How does a small protein hold on to a surface that is part grease and part charge? The site considered here, on a helix-turn-helix domain-containing protein, mixes aromatic rings with acidic side chains and exposed backbone. A binder must cover the nonpolar parts without burying polar groups that have no partner.

The target sequence: MDIDLQNKIFAITTQSELGRKFGKRPQTISVWFKNHVPAECVFSMAKALEWEVTPHELRPDLYLNPIDGIPADKQNTI

The starting design, a 90-residue minibinder: NELEKLLEEAKKLKGKAKLIAKEFIEAAEVFFEGRLSKKSFLNIVKILYAAAKKDDKELKKAYEDLVKSVEKDEGYREAAIKFAKKLISQ

Backbone model:
Amino acid sequence: MDIDLQNKIFAITTQSELGRKFGKRPQTISVWFKNHVPAECVFSMAKALEWEVTPHELRPDLYLNPIDGIPADKQNTI
Amino acid sequence: NELEKLLEEAKKLKGKAKLIAKEFIEAAEVFFEGRLSKKSFLNIVKILYAAAKKDDKELKKAYEDLVKSVEKDEGYREAAIKFAKKLISQ
Repeated sequence: MDIDLQNKIFAITTQSELGRKFGKRPQTISVWFKNHVPAECVFSMAKALEWEVTPHELRPDLYLNPIDGIPADKQNTI
Repeated sequence: NELEKLLEEAKKLKGKAKLIAKEFIEAAEVFFEGRLSKKSFLNIVKILYAAAKKDDKELKKAYEDLVKSVEKDEGYREAAIKFAKKLISQ
């Protein structure tokens, strides 16, 4: 996971908070930041980040379009 | 609606199986709503099937049927429901 993405995520949450949300130890979450979010955790991660970070940003190899998976109400601006 | 019922069932699973079933069902809902491209959905189906790490002939068949249905734009809603049920039942 590149440094710009890590900085964006850590502006929103912490590894400890993510560990609680996913039922994982902080070391497991740390491995994700050293590599990537597992495919089975991408939507859950995007939700935890309140869609400030998208599925495409988390896994561009899987979610090919920038708006893939984003809730319709998050795509629309007020 | 059927996917929402299956999502509630998936939440009762434990560990990796819960994560895989939930992620698939959520991706399928988004795909049904036109908010996920065919190629991205196929990427997710393939990698979640691989992550399930099950030597299960029924799951394998449900996976293969789903991939074919998505590629053909025919019957993929029913195929997705069947695949989700197989993910949950194991």

Every structure and change in binding described here comes from computation, not experiment. Substitutions are always in the binder, and each mutant is compared with the baseline, the best design up to that point.

Is E23L a neutral change for predicted binding? No, it is highly detrimental. Glu23, in the binder's second helix, lies against the target's Glu40, Val42 and Phe43 and hydrogen-bonds to the backbone of the last two. Leucine cannot make such bonds, which may be why no reliable complex emerges.

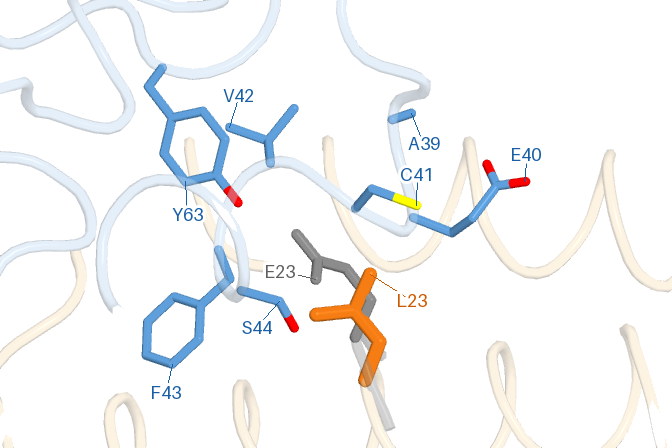
E23L near target residues Glu40, Val42 and Phe43, with the old side chain gray, the new one orange and the target's residues blue. Only one of the repeated predictions is pictured each time, with dashes for its possible hydrogen bonds; the description keeps to bonds found in a majority of the models.

Is predicted binding impaired by E23D/A27S/V30I/L36H? Yes, it is. The shorter Asp23 trades the backbone bonds for one to the target's Ser44, and Ser27 only grazes the target's Phe43, where alanine rested. Ile30 reaches further along the target's loop, while His36 exchanges the target's Asp68 for Gly69. The blame cannot be assigned to any single substitution.

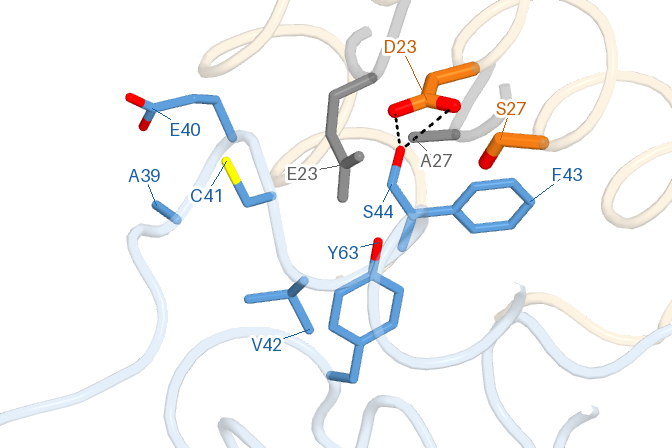
E23D and A27S beside target residues Glu40, Phe43 and Ser44.

Would L19N/E23Y/R35L/S37H bind more weakly than the baseline, or more strongly? Much more weakly, the prediction says, and its placement is uncertain. In the baseline, Leu19 touches the target's Glu40, while Arg35 and Ser37 in the binder's loop hydrogen-bond to the target's stretch from Asp68 to Ile70. Tyrosine may be too bulky at position 23, but it is not tested alone.

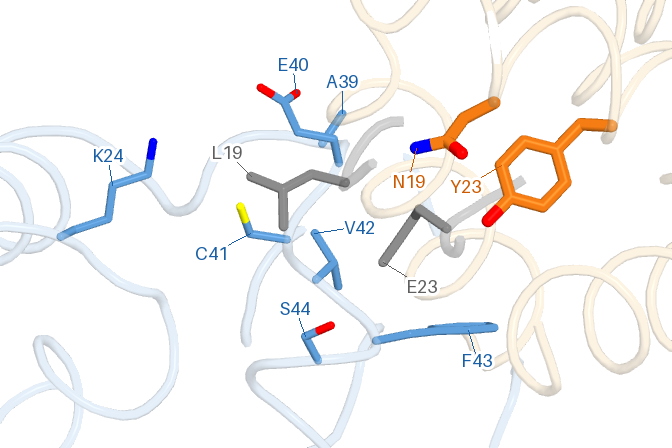
E23Y and L19N laid onto the baseline pose, near target residues Lys24, Glu40 and Phe43.

In the model, does L36D/I44L/I47K/A51D tighten or loosen the complex? It loosens it severely, leaving no trustworthy arrangement. The binder's Leu36, Ile44 and Ile47 together cover the target's Ala39, Leu62 and Tyr63. Charges probably suit this oily patch poorly, and the new aspartates would sit near the target's acidic Asp68 and Glu40.

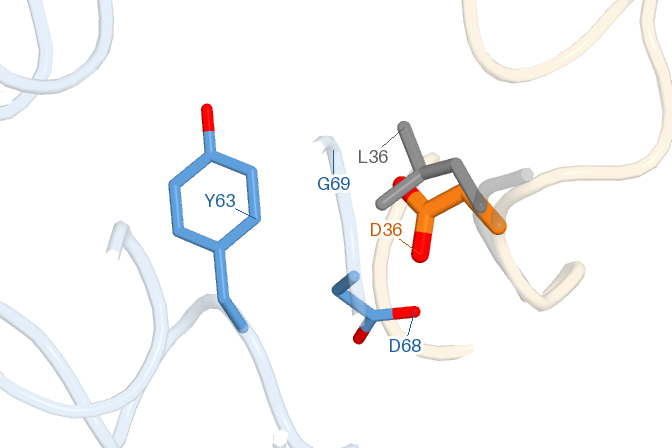
L36D laid onto the baseline pose, with target residues Tyr63, Asp68 and Gly69.

Is L19Y/R35F/S40M/L48M neutral as far as computed binding goes? No, it is very damaging, and the binder finds no settled position. Methionine cannot replace the hydrogen bonds from Ser40, in the binder's third helix, to the target's Asp68 and Leu64 backbone. The changes at 19, 35 and 48 also disturb existing contacts, so the cause stays open.

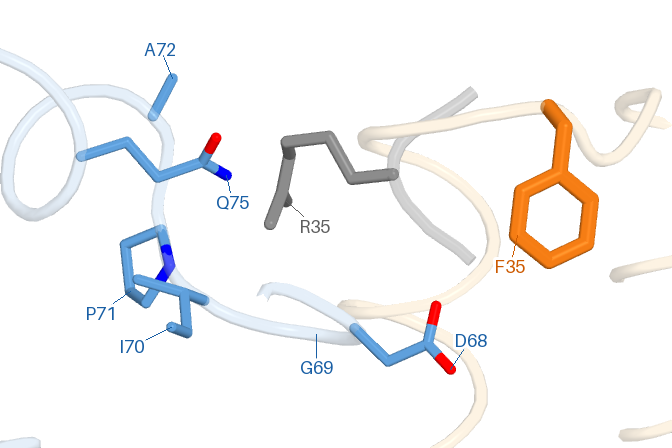
R35F laid onto the baseline pose, along the target's stretch from Asp68 to Ala72.

Does E23N impair predicted binding? Not at all; it enhances it, and this mutant becomes the baseline. Where glutamate bonded to the backbone of the target's Val42 and Phe43, asparagine bonds to that of Phe43 and Ser44, and to the Ser44 side chain. A neutral amide can both donate and accept hydrogen bonds, and it probably sits more comfortably than an acid beside the target's Glu40.

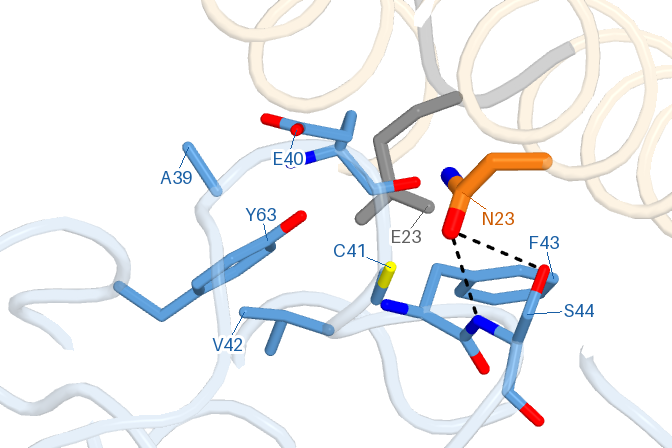
E23N among target residues Glu40, Val42, Phe43 and Ser44.

Would R35L be expected to bind more weakly or more strongly? Far more weakly, with no dependable structure for the pair. In the new baseline, the binder's Arg35 lies against the target's Pro71, shares a backbone hydrogen bond with Ala72 and forms a salt bridge with Asp73. Leucine could keep the backbone bond, so the missing charge and reach are the likelier problem.

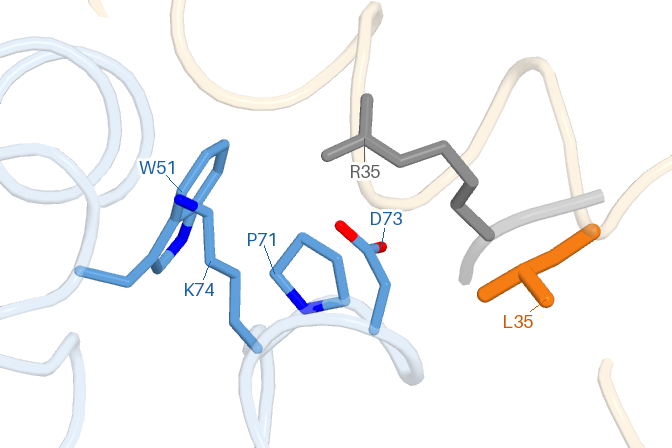
R35L laid onto the baseline pose, near target residues Pro71 and Asp73.

Does L19F tighten or loosen the modelled complex? It loosens it. The ring keeps leucine's contacts with the target's Phe22, Glu40 and Cys41 and adds Lys24. Elsewhere, however, the binder's Glu26 leaves the target's Lys47, and its Ile47 leaves the target's Ala39. The extra bulk may shift the binder's seating.

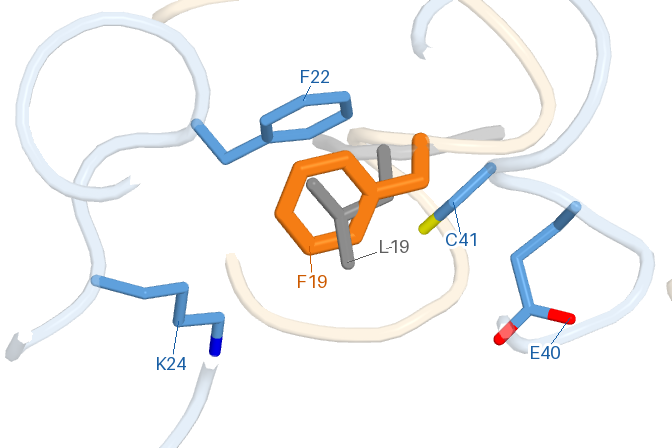
L19F with target residues Phe22, Lys24, Glu40 and Cys41.

Is K16Q a neutral change in the prediction? Yes, essentially, and the baseline stays. Glutamine leans on the target's Glu40 as lysine did, though the binder's Leu19 slips off the target's Phe22. The positive charge seems to matter little here.

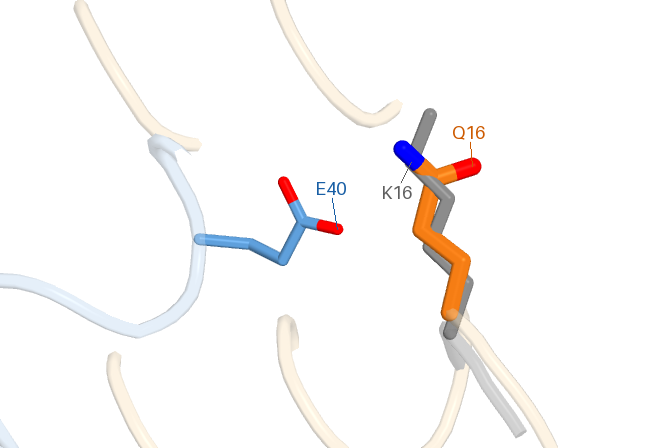
K16Q beside the target's Glu40.

Is computed binding impaired by N43L? Yes, badly, and the binder's position becomes doubtful. Asn43, in the binder's third helix, hydrogen-bonds to the target's Asp68. Leucine gives up that bond and, in this baseline, apparently gains nothing to make up for it.

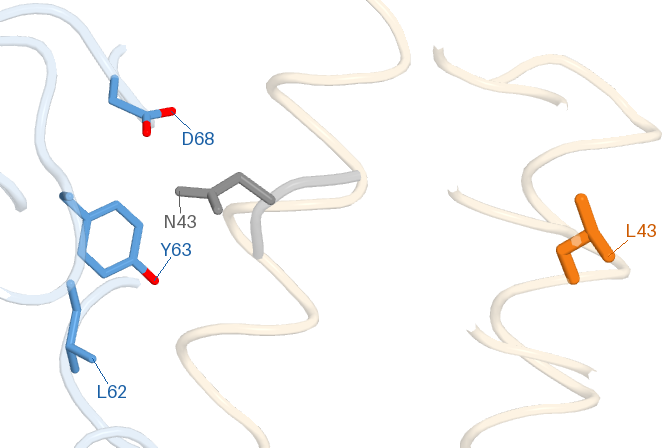
N43L laid onto the baseline pose, with target residues Leu62, Tyr63 and Asp68.

Would K16H/A27L/I44Y/I47H bind more weakly or more strongly? Much more weakly, by prediction, with no convincing fit. The binder's Ala27 and Ile44 sit against the target's Phe43, and its Ile47 against the target's Ala39, Leu62 and Tyr63. Larger side chains may overcrowd this core, though their separate effects are unknown.

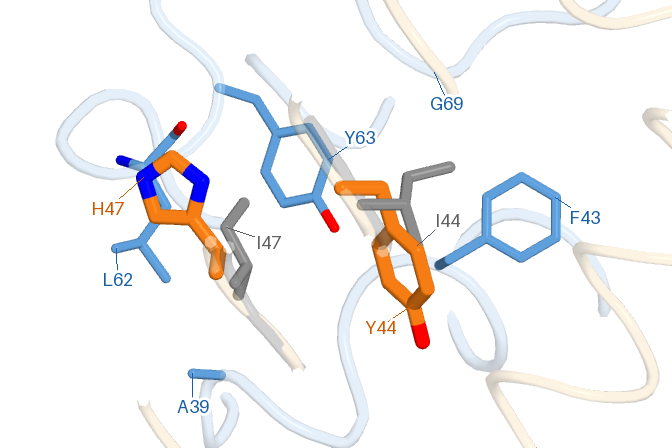
I47H and I44Y laid onto the baseline pose, near target residues Phe43, Leu62 and Tyr63.

In the model, does L19I/N23E/E26R/S40Q tighten or loosen the complex? It loosens it greatly, and no clear binding mode remains. Besides undoing the helpful change at position 23, it puts arginine near the target's Lys47, where like charges could repel. It also lengthens the binder's Ser40, which bonds to the target's Asp68 and Gly69.

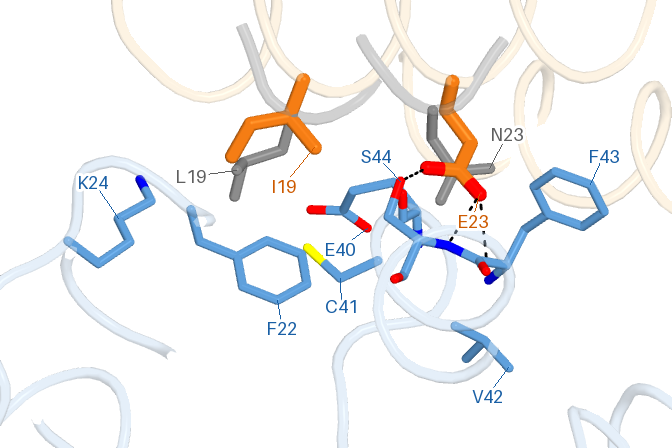
N23E and L19I near target residues Phe22, Glu40 and Ser44.

Is V30F neutral for predicted binding? No, it is detrimental. Valine touches the target's Phe43 and Pro71, and phenylalanine extends to Lys47 and Trp51 as well. But the binder's Asn23 loses its bond to the target's Phe43 backbone, and the binder's Glu26 and Arg35 each lose a contact. The ring seems to gain its place at its neighbours' expense.

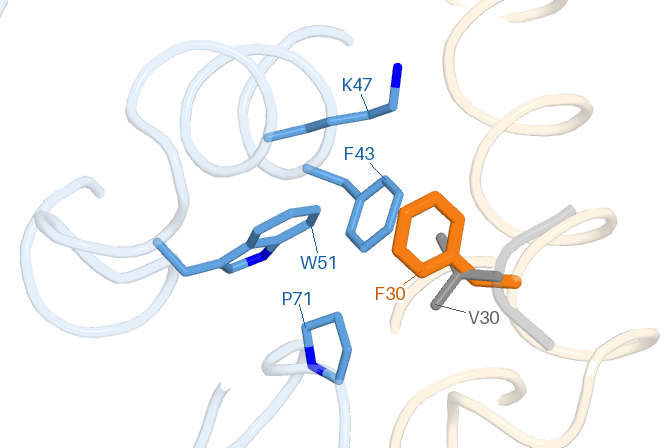
V30F with target residues Phe43, Lys47, Trp51 and Pro71.

Does S37P impair computed binding? No, binding is roughly preserved, and the baseline is kept. The binder's Ser37 no longer has a steady partner, and proline merely brushes the target's Ile70, Ala72 and Gln75. This loop position appears tolerant.

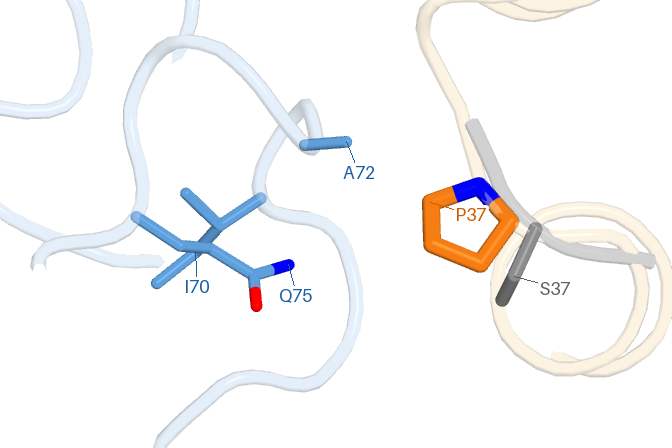
S37P near target residues Ile70, Ala72 and Gln75.

Would K11E/N23S/V30F/N43L be expected to bind more weakly or more strongly? More strongly, and all its substitutions pass into the new baseline. Ser23 keeps a bond to the target's Ser44 and now bonds to the Glu40 backbone. Phe30 again spans the target's Phe43, Lys47, Trp51 and Pro71. Leu43 settles against the target's Tyr63 and Asp68, and the binder's Lys39 gains a salt bridge to that aspartate. Position 11, in the first helix, has no steady target contact before or after.

V30F and N43L each hurt alone, so context matters. Perhaps the smaller serine lets the binder accommodate the ring while Lys39 replaces the lost polar link, but no mutant isolates either effect.

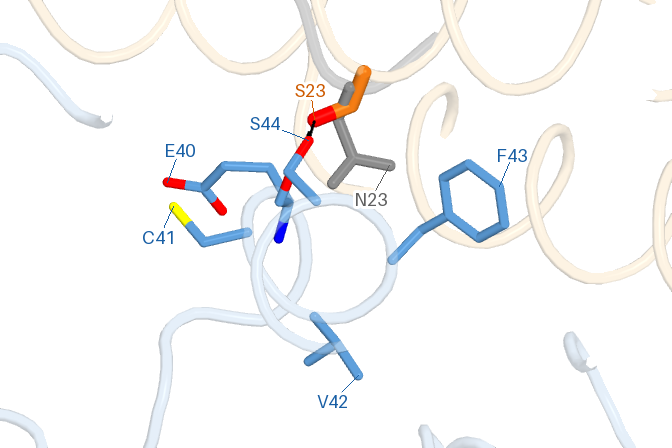
N23S with target residues Glu40, Phe43 and Ser44.

Does K39R tighten or loosen the modelled complex? Neither to any real degree, so lysine stays. Arginine forms the same salt bridge with the target's Asp68, suggesting that either positive side chain serves.

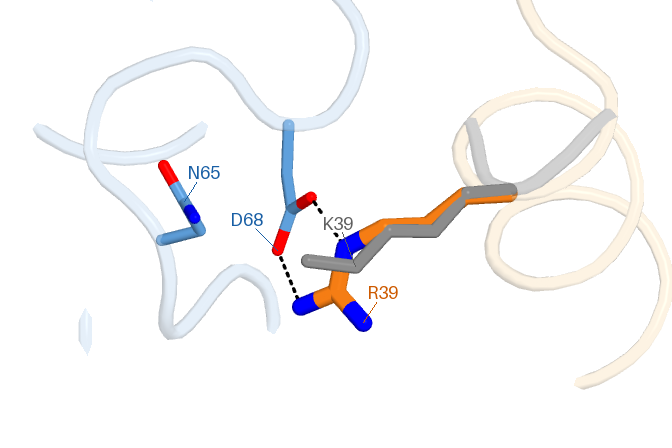
K39R near target residues Asn65 and Asp68.

Is F30V/K39N/L43V/I44L a neutral change for predicted binding? No, it is detrimental. Val30 retains only the target's Pro71, and Asn39 loses the salt bridge. Val43 no longer reaches the target's Asp68, and Leu44 lets go of the target's Tyr63. The losses probably add up, but their shares cannot be separated.

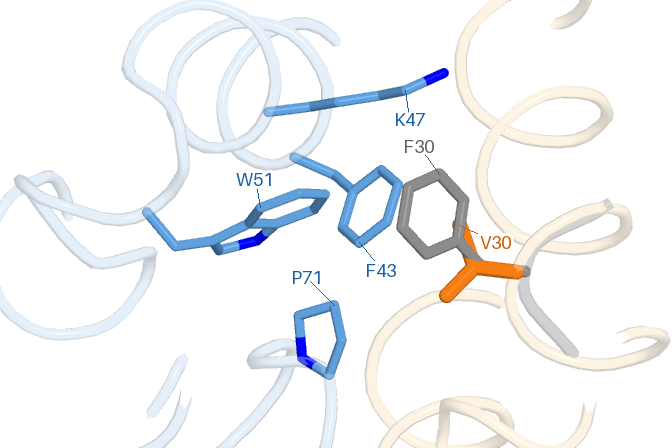
F30V with target residues Phe43, Lys47, Trp51 and Pro71.

The best design overall therefore carries K11E/E23S/V30F/N43L relative to the start. It is predicted to bind far better than the starting design, with a confidently modelled interface.

Its sequence: NELEKLLEEAEKLKGKAKLIAKSFIEAAEFFFEGRLSKKSFLLIVKILYAAAKKDDKELKKAYEDLVKSVEKDEGYREAAIKFAKKLISQ

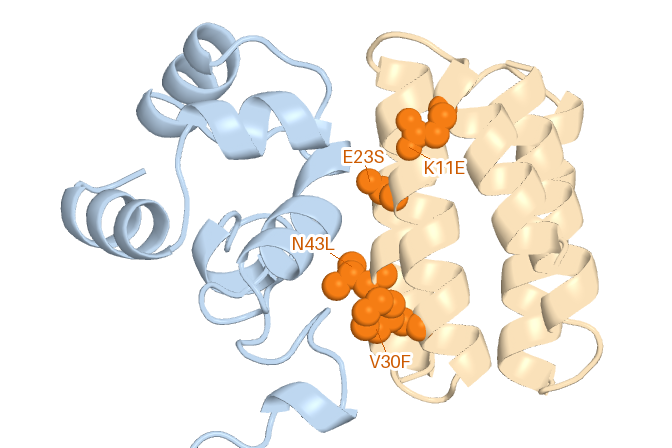
The whole final complex, target pale blue and binder pale orange, with side chains that differ from the start as orange spheres.

What, then, does this target want? The predictions favor a small, neutral hydrogen-bonding residue at binder position 23, asparagine or serine, facing the target's Ser44 and nearby backbone. They favor a nonpolar core over the target's Phe43, Leu62 and Tyr63, supplied by the binder's Ala27, Leu36, Ile44 and Ile47, with leucine rather than a ring at 19. At the acidic edge, they favor arginine at binder position 35 for the target's Asp73 and lysine or arginine at 39 for Asp68, with serine kept at 40.

Phenylalanine at 30 and leucine at 43 are favored only in combination, as tested alongside Ser23 and Glu11, while binder positions 16 and 37 allow some latitude. The predictions argue against greasy or bulky residues at 23, against losing Arg35 and, less directly, against charging or crowding the core.